Student: How does a small protein grip a site where greasy helical side chains sit among charged ones, so that covering the first kind risks cutting the second off from water? The target is baculoviral IAP repeat-containing protein 5, and the design is an 85-residue minibinder.

Target sequence: MKVEDIDMTEEEKMFRYNLPEHRLASFNKWPFTSNCTCTPEKMAAAGFYHCPTDQAPDLVKCFVCCKELEGWEPDDDPWKEHESHSASCPFLAHGDSCTMAEFFKTECTRQTIRIMKSAESKIAEFEKFAVDAREELENLVQMNN

Starting binder: SSELIKEEEVEVENKNGKKYRVVIQEYKVKEDGEEYTLFRMRIFEKDGDEVLVVIFSEGFFSEEEKKEIVELMLEAAKELTDVLG

Predicted structure:
């Protein structure tokens, strides 16, 4: 295990996915490695990294638009699937070959999506807290009555 | 290890008139015998807490490229502060 893997923050790890070799490295347990078009190399080139779960061993996510895809078949084309499911993703305009200006616009979009998802998650967390707090108060009233 | 090389702070006003402090930092990073530049942006509410930390660039950059990176980070700050509200 490398020292950098131990000390990296989550944001630094996500930033490293701008490098296709780091996205490629995430596919070490990918089920389609030969006789297929959805190879790790093509998945990484299409902007995906592998983020499997027990229930979805082929789950991938785009590092820019955060689109999650699963249920892959051997003849699927990763780039076409990305276009089909997230056509507005700025990664699709240039892939890994981009000008500095294109790179920064893509990073700004990635950060915008991150901010929006964080706000949605905080709203959901607040709503859950409010429901749990109401239930706890109701339980205490019932016990004291 | 990392070393802070340069830091600039600017005030950015978003489309709603809210003011943010934007700090742009250039680091020299040494890792496994390699040395590279890292640019980080930190955004604070004017009299408040840090609300965003972003790594924007890692690599080997000329001085002209570093100037372009800072300009692009400032353009991004205007967009991101609009999103932050």
């Amino acid at each position: 295990m490398k020292v950098e893997d131990i000390d990296m923050t989550e944001e630094e790890k996500m930033f490293r996915y701008n490098l296709p070799e780091h996205r490629l490295a995430s596919f070490n347990k990918w089920p389609f490695t030969s006789n297929c078009t959805c190879t790790p190399e093509k998945m990484a080139a299409a902007g995906f990294y592998h983020c499997p779960t027990d229930q979805a061993p082929d789950l991938v996510k785009c590092f820019v638009c955060c689109k999650e895809l699963e249920g892959w078949e051997p003849d699927d084309d990763p780039w076409k699937e990305h276009e089909s499911h997230s056509a507005s993703c700025p990664f699709l305009a240039h892939g890994d070959s981009c000008t500095m200006a294109e790179f920064f616009k893509t990073e700004c979009t990635r950060q915008t999506i991150r901010i929006m998802k964080s706000a949605e998650s905080k709203i959901a967390e607040f709503e859950k807290f409010a429901v749990d707090a109401r239930e706890e108060l109701e339980n205490l009233v019932q016990m004291n009555n | 290890s990392s070393e802070l090389i340069k830091e600039e702070e600017v005030e950015v006003e978003n489309k709603n008139g809210k003011k943010y402090r934007v700090v742009i930092q250039e680091y020299k990073v040494k890792e496994d015998g390699e040395e590279y530049t890292l640019f980080r942006m930190r955004i604070f509410e004017k009299d408040g807490d840090e609300v965003l930390v972003v790594i924007f660039s890692e690599g080997f950059f000329s001085e002209e490229e570093k100037k372009e990176i800072v300009e692009l980070m400032l353009e991004a700050a205007k967009e991101l502060t609009d999103v932050l509200g």

Tutor: It has to match both kinds of chemistry. The starting binder mainly uses its fourth strand and its helix, facing the target's Glu12 to Arg16 and Met100 to Met116 stretches. Every structure and outcome we discuss is a computed prediction rather than a measurement.

Student: On strand 4, binder Glu58 lies against target Phe15 and forms a salt bridge with Arg16. In the helix, binder Val83 touches target Thr112, Ile115 and Met116. Does the p.Glu58Tyr, p.Val83Leu mutant bind more tightly?

Tutor: No, predicted binding is far weaker, so the start remains the current lead. No reliable pose emerges. Losing the charge pair may matter, but the two substitutions cannot be separated.

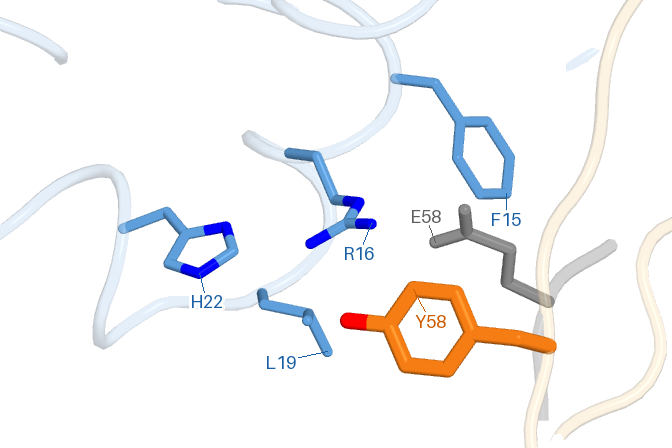
Binder p.Glu58Tyr overlaid on the earlier pose near target Phe15, Arg16 and Leu19, with the old side chain gray, the new one orange and target residues blue. Here and below, any dashes link polar atoms that lie close in one sampled model; the discussion ignores those that don't recur across predictions.

Student: Along strand 4, binder Val53 grazes target Arg114, Val54 rests on target Gln111, and Ser57 just reaches target Phe15 and Phe104. Any benefit from p.Val53Leu, p.Val54Asn and p.Ser57Leu?

Tutor: Yes, a predicted benefit, and all three enter the current lead. The binder shifts. Its Leu57 meets target Phe103 and Phe104, its Asn54 touches target Glu12 and makes a backbone hydrogen bond to Gln111, and its Leu53 brushes target Gln111, Arg114 and Ile115. Binder Ile55 gains target Phe104 and Glu107, and binder Phe56 gains target Phe15. Better burial of aromatic rings plausibly outweighs the losses, which include links from binder Glu31 and Tyr36 to target Arg16.

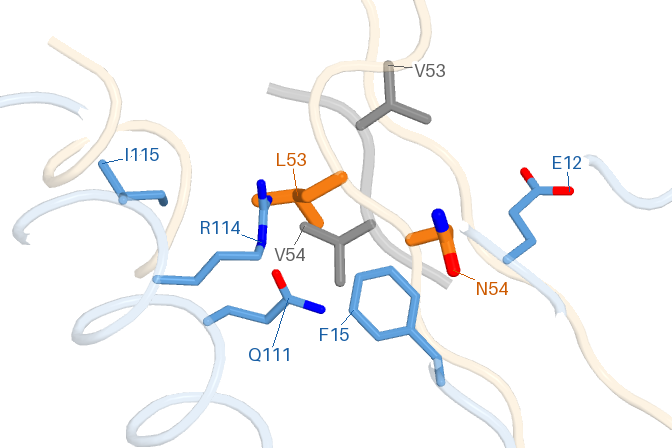
Binder p.Val54Asn and p.Val53Leu with target Glu12, Phe15, Gln111, Arg114 and Ile115.

Student: Binder Tyr27, on strand 2, touches target Ile6, Glu58 pairs with target Arg16, and helical Glu65 meets target Met100. Do p.Tyr27Glu, p.Glu58Phe and p.Glu65Asp give the target a stronger partner?

Tutor: No, a weaker one is predicted. In a shifted pose, Glu27 has no lasting contact, Phe58 lies on target Arg16 and Leu19, and Asp65 keeps target Met100. The ring may not repay the lost salt bridge.

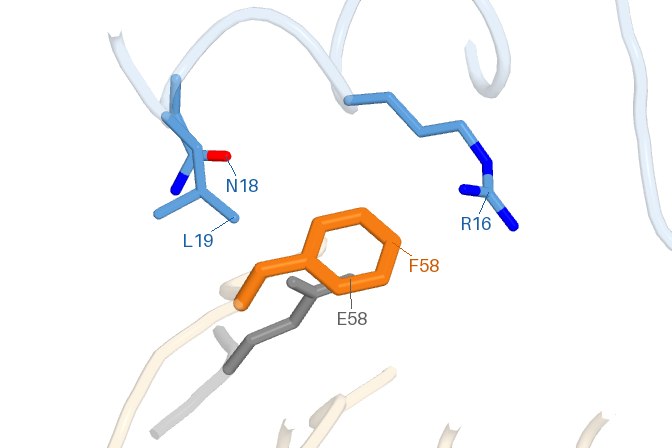
Binder p.Glu58Phe with target Arg16, Asn18 and Leu19.

Student: Binder Glu65 touches target Met100, while Thr81, also helical, has no regular partner. After p.Glu65Asp and p.Thr81Val, does binding go down?

Tutor: No, it is predicted to stay level, and neither is kept. The shorter acid still reaches target Met100, and Val81 makes no lasting contact. This suggests that the previous loss comes from position 27 or 58.

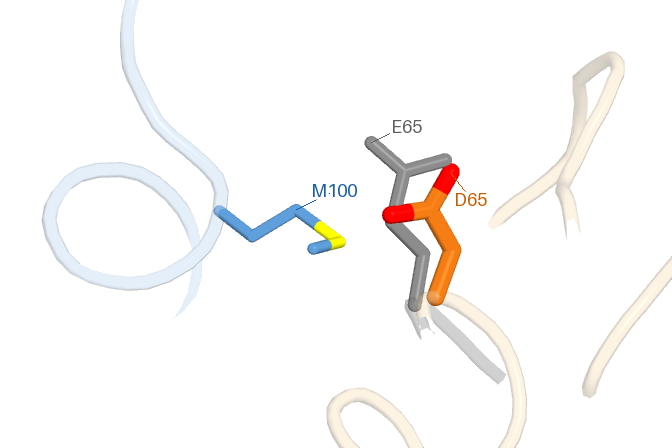
Binder p.Glu65Asp beside target Met100.

Student: Binder Ile55 sits against target Phe104 and Glu107, and helical Ile69 against target Met100. What do p.Ile55Leu and p.Ile69Met do to the strength of the complex?

Tutor: They weaken it greatly in the prediction. Leu55 trades target Phe104 for Gln111, while Met69 adds target Phe104. Despite some gains elsewhere, binder Asn54 loses its backbone hydrogen bond, and binder Glu79 and Leu80 leave target Cys108. Isoleucine branches near the backbone, which suits strands and may help seat this one, though Met69 could share the blame.

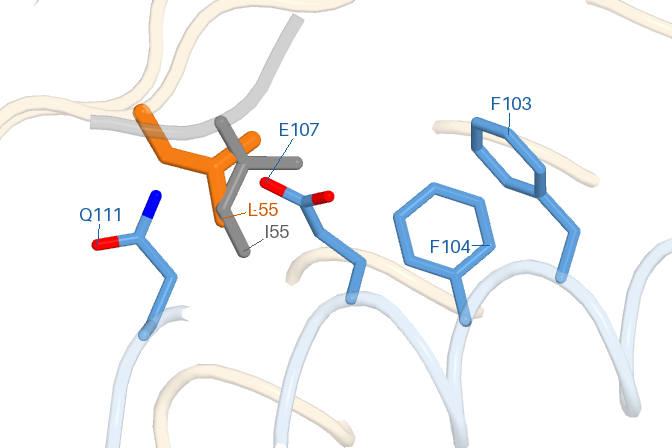
Binder p.Ile55Leu with target Phe103, Phe104, Glu107 and Gln111.

Student: Binder Phe56 covers target Glu12 and Phe15, and Glu58 pairs with target Arg16. Would a p.Phe56Asn, p.Glu58Tyr mutant outcompete the current lead?

Tutor: No, it is expected to lose badly. It docks differently, with Asn56 hydrogen-bonding to target Glu12 and making a backbone bond to Gln111, and Tyr58 against target Met8, Glu12 and Phe15. The tyrosine seems to claim the patch that the phenylalanine vacates, perhaps pulling the strand out of place.

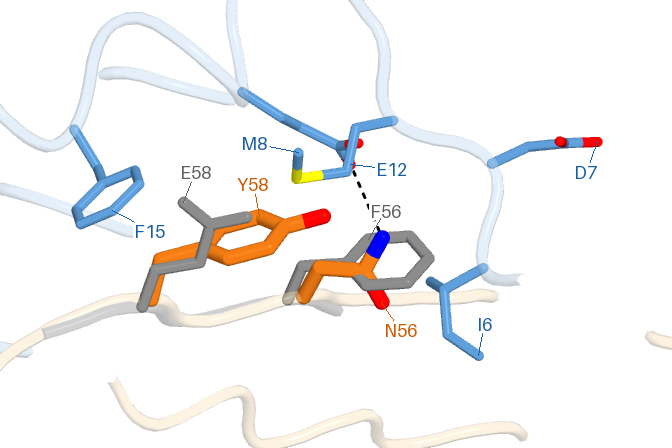
Binder p.Glu58Tyr and p.Phe56Asn near target Met8, Glu12 and Phe15, with the old binder overlaid on the new pose.

Student: Binder Tyr27 touches target Ile6, Phe56 target Glu12 and Phe15, and helical Leu72 target Met100 and Phe104. Is binding tighter with p.Tyr27Met, p.Phe56Tyr and p.Leu72Val?

Tutor: No, computed binding is much weaker, with no trustworthy pose to explain it. A hydroxyl can be costly to bury, and valine has less reach than leucine, but both explanations are guesses.

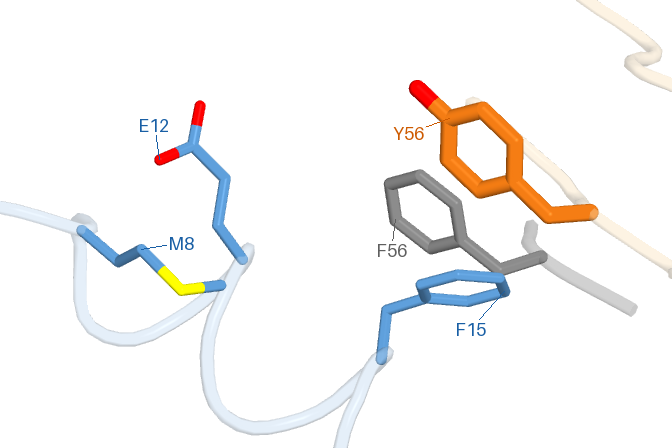
Binder p.Phe56Tyr with target Met8, Glu12 and Phe15.

Student: With binder Ile55 on target Phe104 and Glu107, and Phe56 on target Glu12 and Phe15, is there any gain from p.Ile55His and p.Phe56Glu?

Tutor: None. They are a large predicted liability, and the binder's placement becomes uncertain. Polar groups probably cover the target's rings poorly, and the new acid may repel target Glu12.

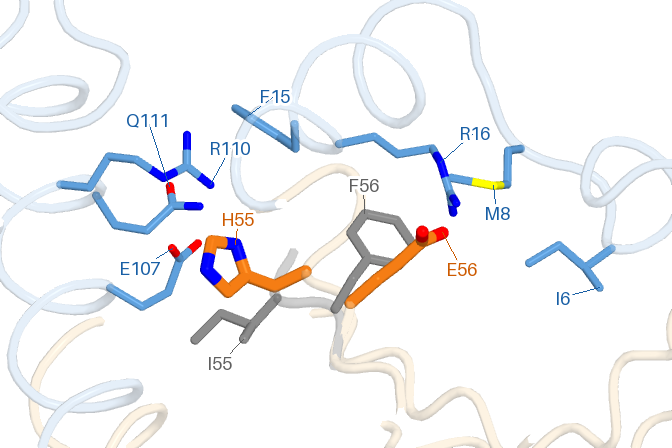
Binder p.Ile55His and p.Phe56Glu overlaid on the earlier pose near target Met8, Phe15, Glu107 and Gln111.

Student: Binder Arg40, on strand 3, hydrogen-bonds to the backbone of target Asp7. Phe56 covers target Glu12 and Phe15, and helical Leu80 meets target Cys108 and Gln111. Do p.Arg40Ala, p.Phe56Ser and p.Leu80Met make a stronger partner?

Tutor: No, a far weaker one is predicted, without a dependable pose. Alanine cannot supply arginine's hydrogen bond, nor serine the ring's broad surface, so several supports may go at once.

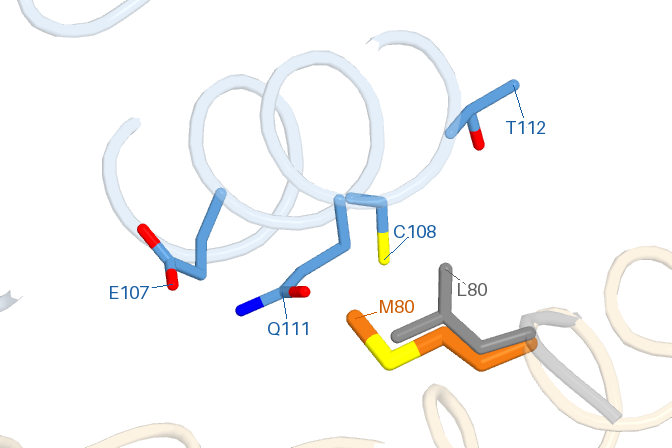
Binder p.Leu80Met overlaid on the earlier pose near target Cys108, Gln111 and Thr112.

Student: Binder Asn54 touches target Glu12 and has its backbone bond to Gln111, while Glu58 pairs with target Arg16. Does binding fall after p.Asn54Glu and p.Glu58Met?

Tutor: Yes, predicted binding falls steeply. Glu54 puts a negative charge beside target Glu12 and loses the backbone bond. Met58 touches target Arg16 and Leu19 but cannot form a salt bridge. Added repulsion and lost attraction may both contribute.

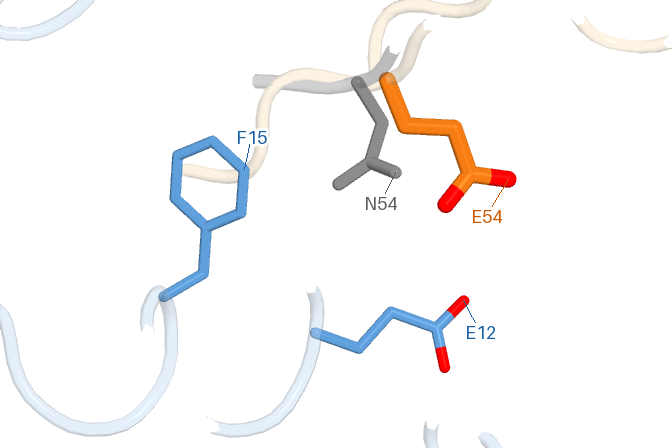
Binder p.Asn54Glu with target Glu12 and Phe15.

Student: Binder Arg40 bonds to the backbone of target Asp7, nearby Arg42 grazes target Glu12, and Leu72 touches target Met100 and Phe104. How do p.Arg40Tyr, p.Arg42Tyr and p.Leu72Val affect the complex?

Tutor: They greatly weaken the modelled complex and leave its arrangement unclear. Removing positive charges beside an acidic stretch could be responsible, as could the shorter side chain at 72.

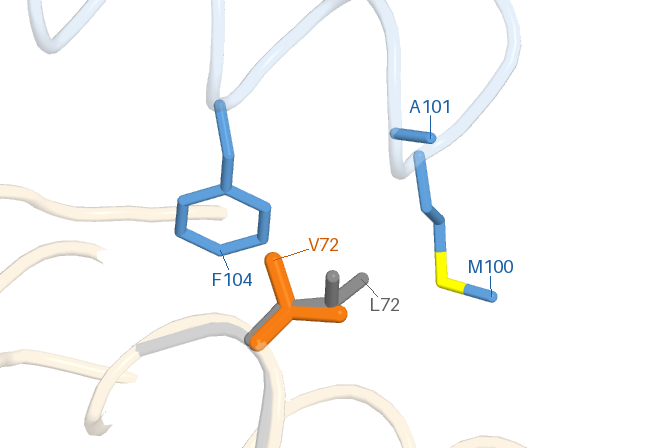
Binder p.Leu72Val overlaid on the earlier pose near target Met100, Ala101 and Phe104.

Student: Binder Ser2, on strand 1, and Tyr27 both touch target Ile6. Would a p.Ser2Lys, p.Tyr27Phe mutant outcompete the current lead?

Tutor: Plausibly not. They look evenly matched in the prediction, so the current lead stays. The pose shifts and neither new residue keeps a steady contact, suggesting that these contacts with target Ile6 are dispensable.

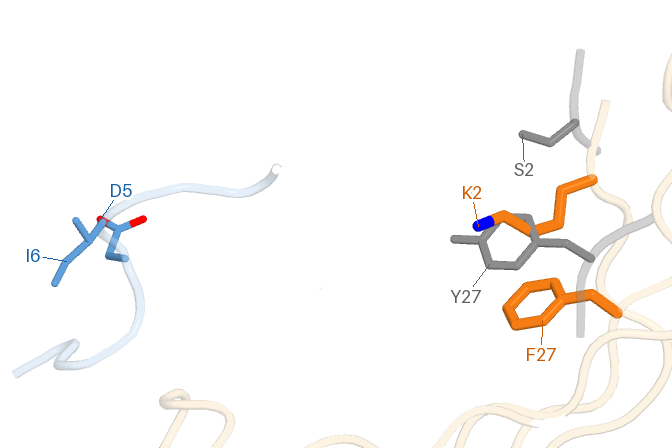
Binder p.Ser2Lys and p.Tyr27Phe with target Asp5 and Ile6.

Student: Binder Val29, on strand 2, has no regular partner. On strand 4, Leu52 makes a backbone hydrogen bond to target Arg114, and Ile55 meets target Phe104 and Glu107. Do p.Val29Phe, p.Leu52Gln and p.Ile55Tyr tighten binding?

Tutor: No, predicted binding is far weaker, and no convincing pose appears. Tyrosine may be too bulky for the isoleucine's place, though its effect is not isolated.

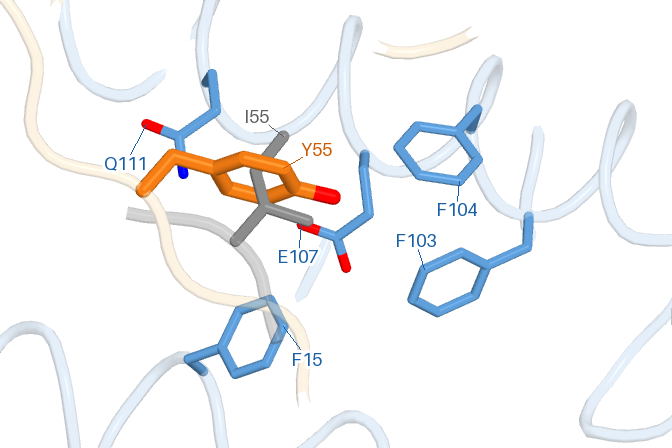
Binder p.Ile55Tyr with target Phe15, Phe103, Phe104, Glu107 and Gln111.

Student: Binder Glu65 and Leu72 both touch target Met100, and Leu72 also reaches target Phe104. Any benefit from p.Glu65Gln and p.Leu72Met?

Tutor: Yes, a large predicted benefit, and both join the current lead. Gln65 has no lasting contact, while Met72 spans target Met100, Ala101 and Phe104. Binder Leu53 settles onto target Gln111 and Ile115, although binder Glu68 leaves target Met100 and Val83 leaves target Ile115. Flexible methionine may follow this greasy surface better than leucine, and removing a negative charge may also help.

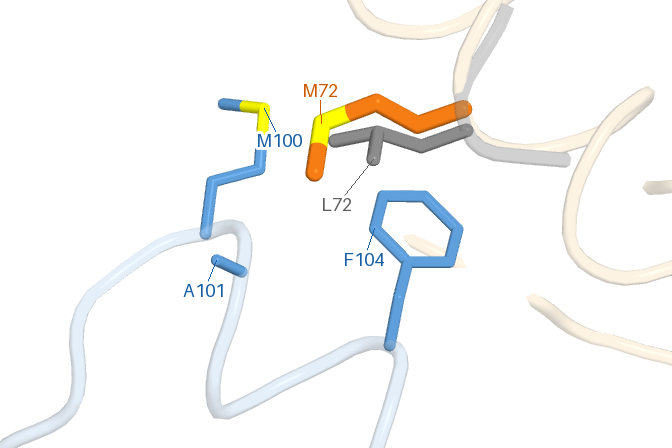
Binder p.Leu72Met with target Met100, Ala101 and Phe104.

Student: Now binder Glu31, on strand 2, touches target Lys2, Ile55 target Phe104 and Glu107, and Phe56 target Met8, Glu12 and Phe15. Do p.Glu31Val, p.Ile55Phe and p.Phe56Ala offer a stronger partner?

Tutor: No, a much weaker one is expected, with no reliable placement. Adjacent strand side chains point opposite ways, so a ring at 55 probably cannot replace one at 56.

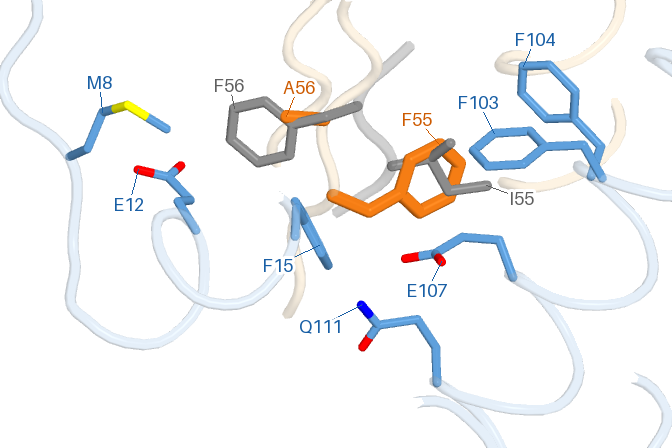
Binder p.Ile55Phe and p.Phe56Ala with target Met8, Glu12, Phe15, Phe104 and Glu107.

Student: Binder Tyr27 rests on target Ile6, Val29 grazes target Lys2, Val3 and Ile6, and Glu58 now only brushes target Phe15 and Leu19. Does binding drop with p.Tyr27Ile, p.Val29Arg and p.Glu58Leu?

Tutor: Yes, predicted binding drops sharply, and the pose is uncertain. These modest contacts do not explain it, and Glu58 has no salt bridge to lose here.

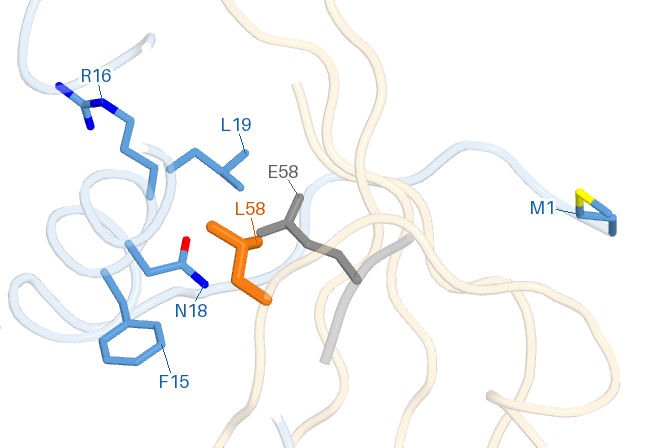
Binder p.Glu58Leu with target Phe15, Arg16, Asn18 and Leu19.

Student: Binder Leu53 lies on target Gln111 and Ile115, Glu79 on target Cys108, and Leu80 on target Cys108 and Gln111. What do p.Leu53Phe, p.Glu79Thr and p.Leu80Thr do to the complex?

Tutor: They weaken it severely in the prediction, leaving no credible pose. Threonines are short and less suited to helices, and the ring might crowd the target, but the cause is unresolved.

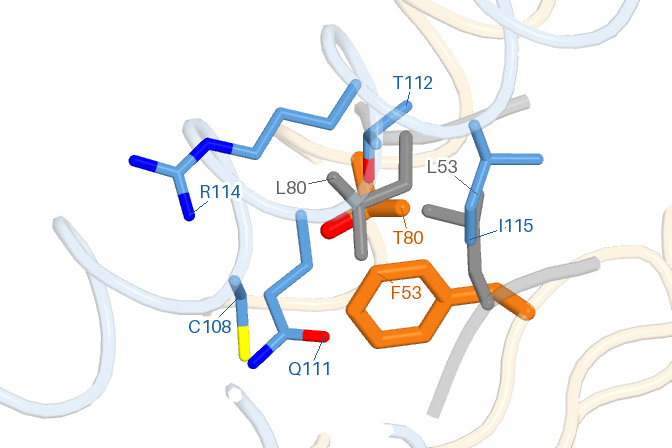
Binder p.Leu53Phe and p.Leu80Thr with target Cys108, Gln111, Thr112 and Ile115.

Student: Which design is best overall?

Tutor: The one carrying p.Val53Leu, p.Val54Asn, p.Ser57Leu, p.Glu65Gln and p.Leu72Met. It is predicted to be far better than the start, with a confidently modelled interface.

Final binder: SSELIKEEEVEVENKNGKKYRVVIQEYKVKEDGEEYTLFRMRIFEKDGDEVLLNIFLEGFFSEEQKKEIVEMMLEAAKELTDVLG

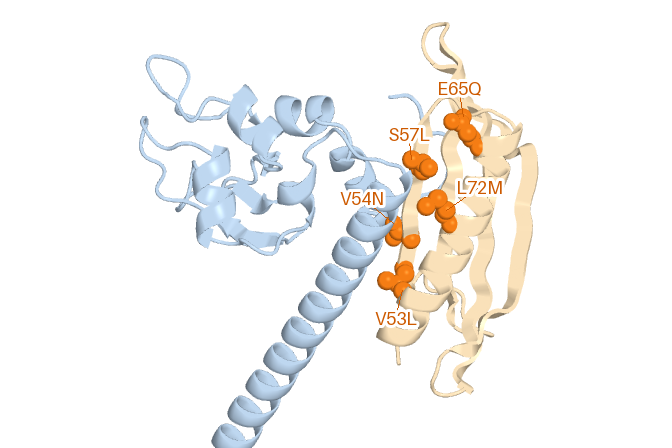
The whole final complex, with the target pale blue, the binder pale orange and side chains that differ from the start as orange spheres.

Student: So what does this target want from a binder?

Tutor: The predictions favor nonaromatic, hydrophobic side chains over the target patch of Met100, Ala101, Phe103 and Phe104. The binder supplies Ile55 and Leu57 from its strand, and Ile69, Met72 and Met73 from its helix. Its Leu80 and Leu53 extend that cover to target Cys108, Gln111 and Ile115, while its Phe56 lies against target Met8, Glu12 and Phe15.

Around this core they favor matched polar groups. Binder Arg40 and Arg42 pair with target Glu12 and bond to the backbone of Asp7. Neutral binder Asn54 hydrogen-bonds to target Glu11, and backbone bonds tie binder positions 52 and 54 to target Arg114 and Gln111.

Because the substitutions come in groups, individual warnings are tentative. The predictions disfavor an acid at binder position 54, removing the two arginines, shortening residue 72 to valine, and replacing Ile55 or Phe56, even with close relatives. They also favor keeping Glu58, although its final contacts do not show why.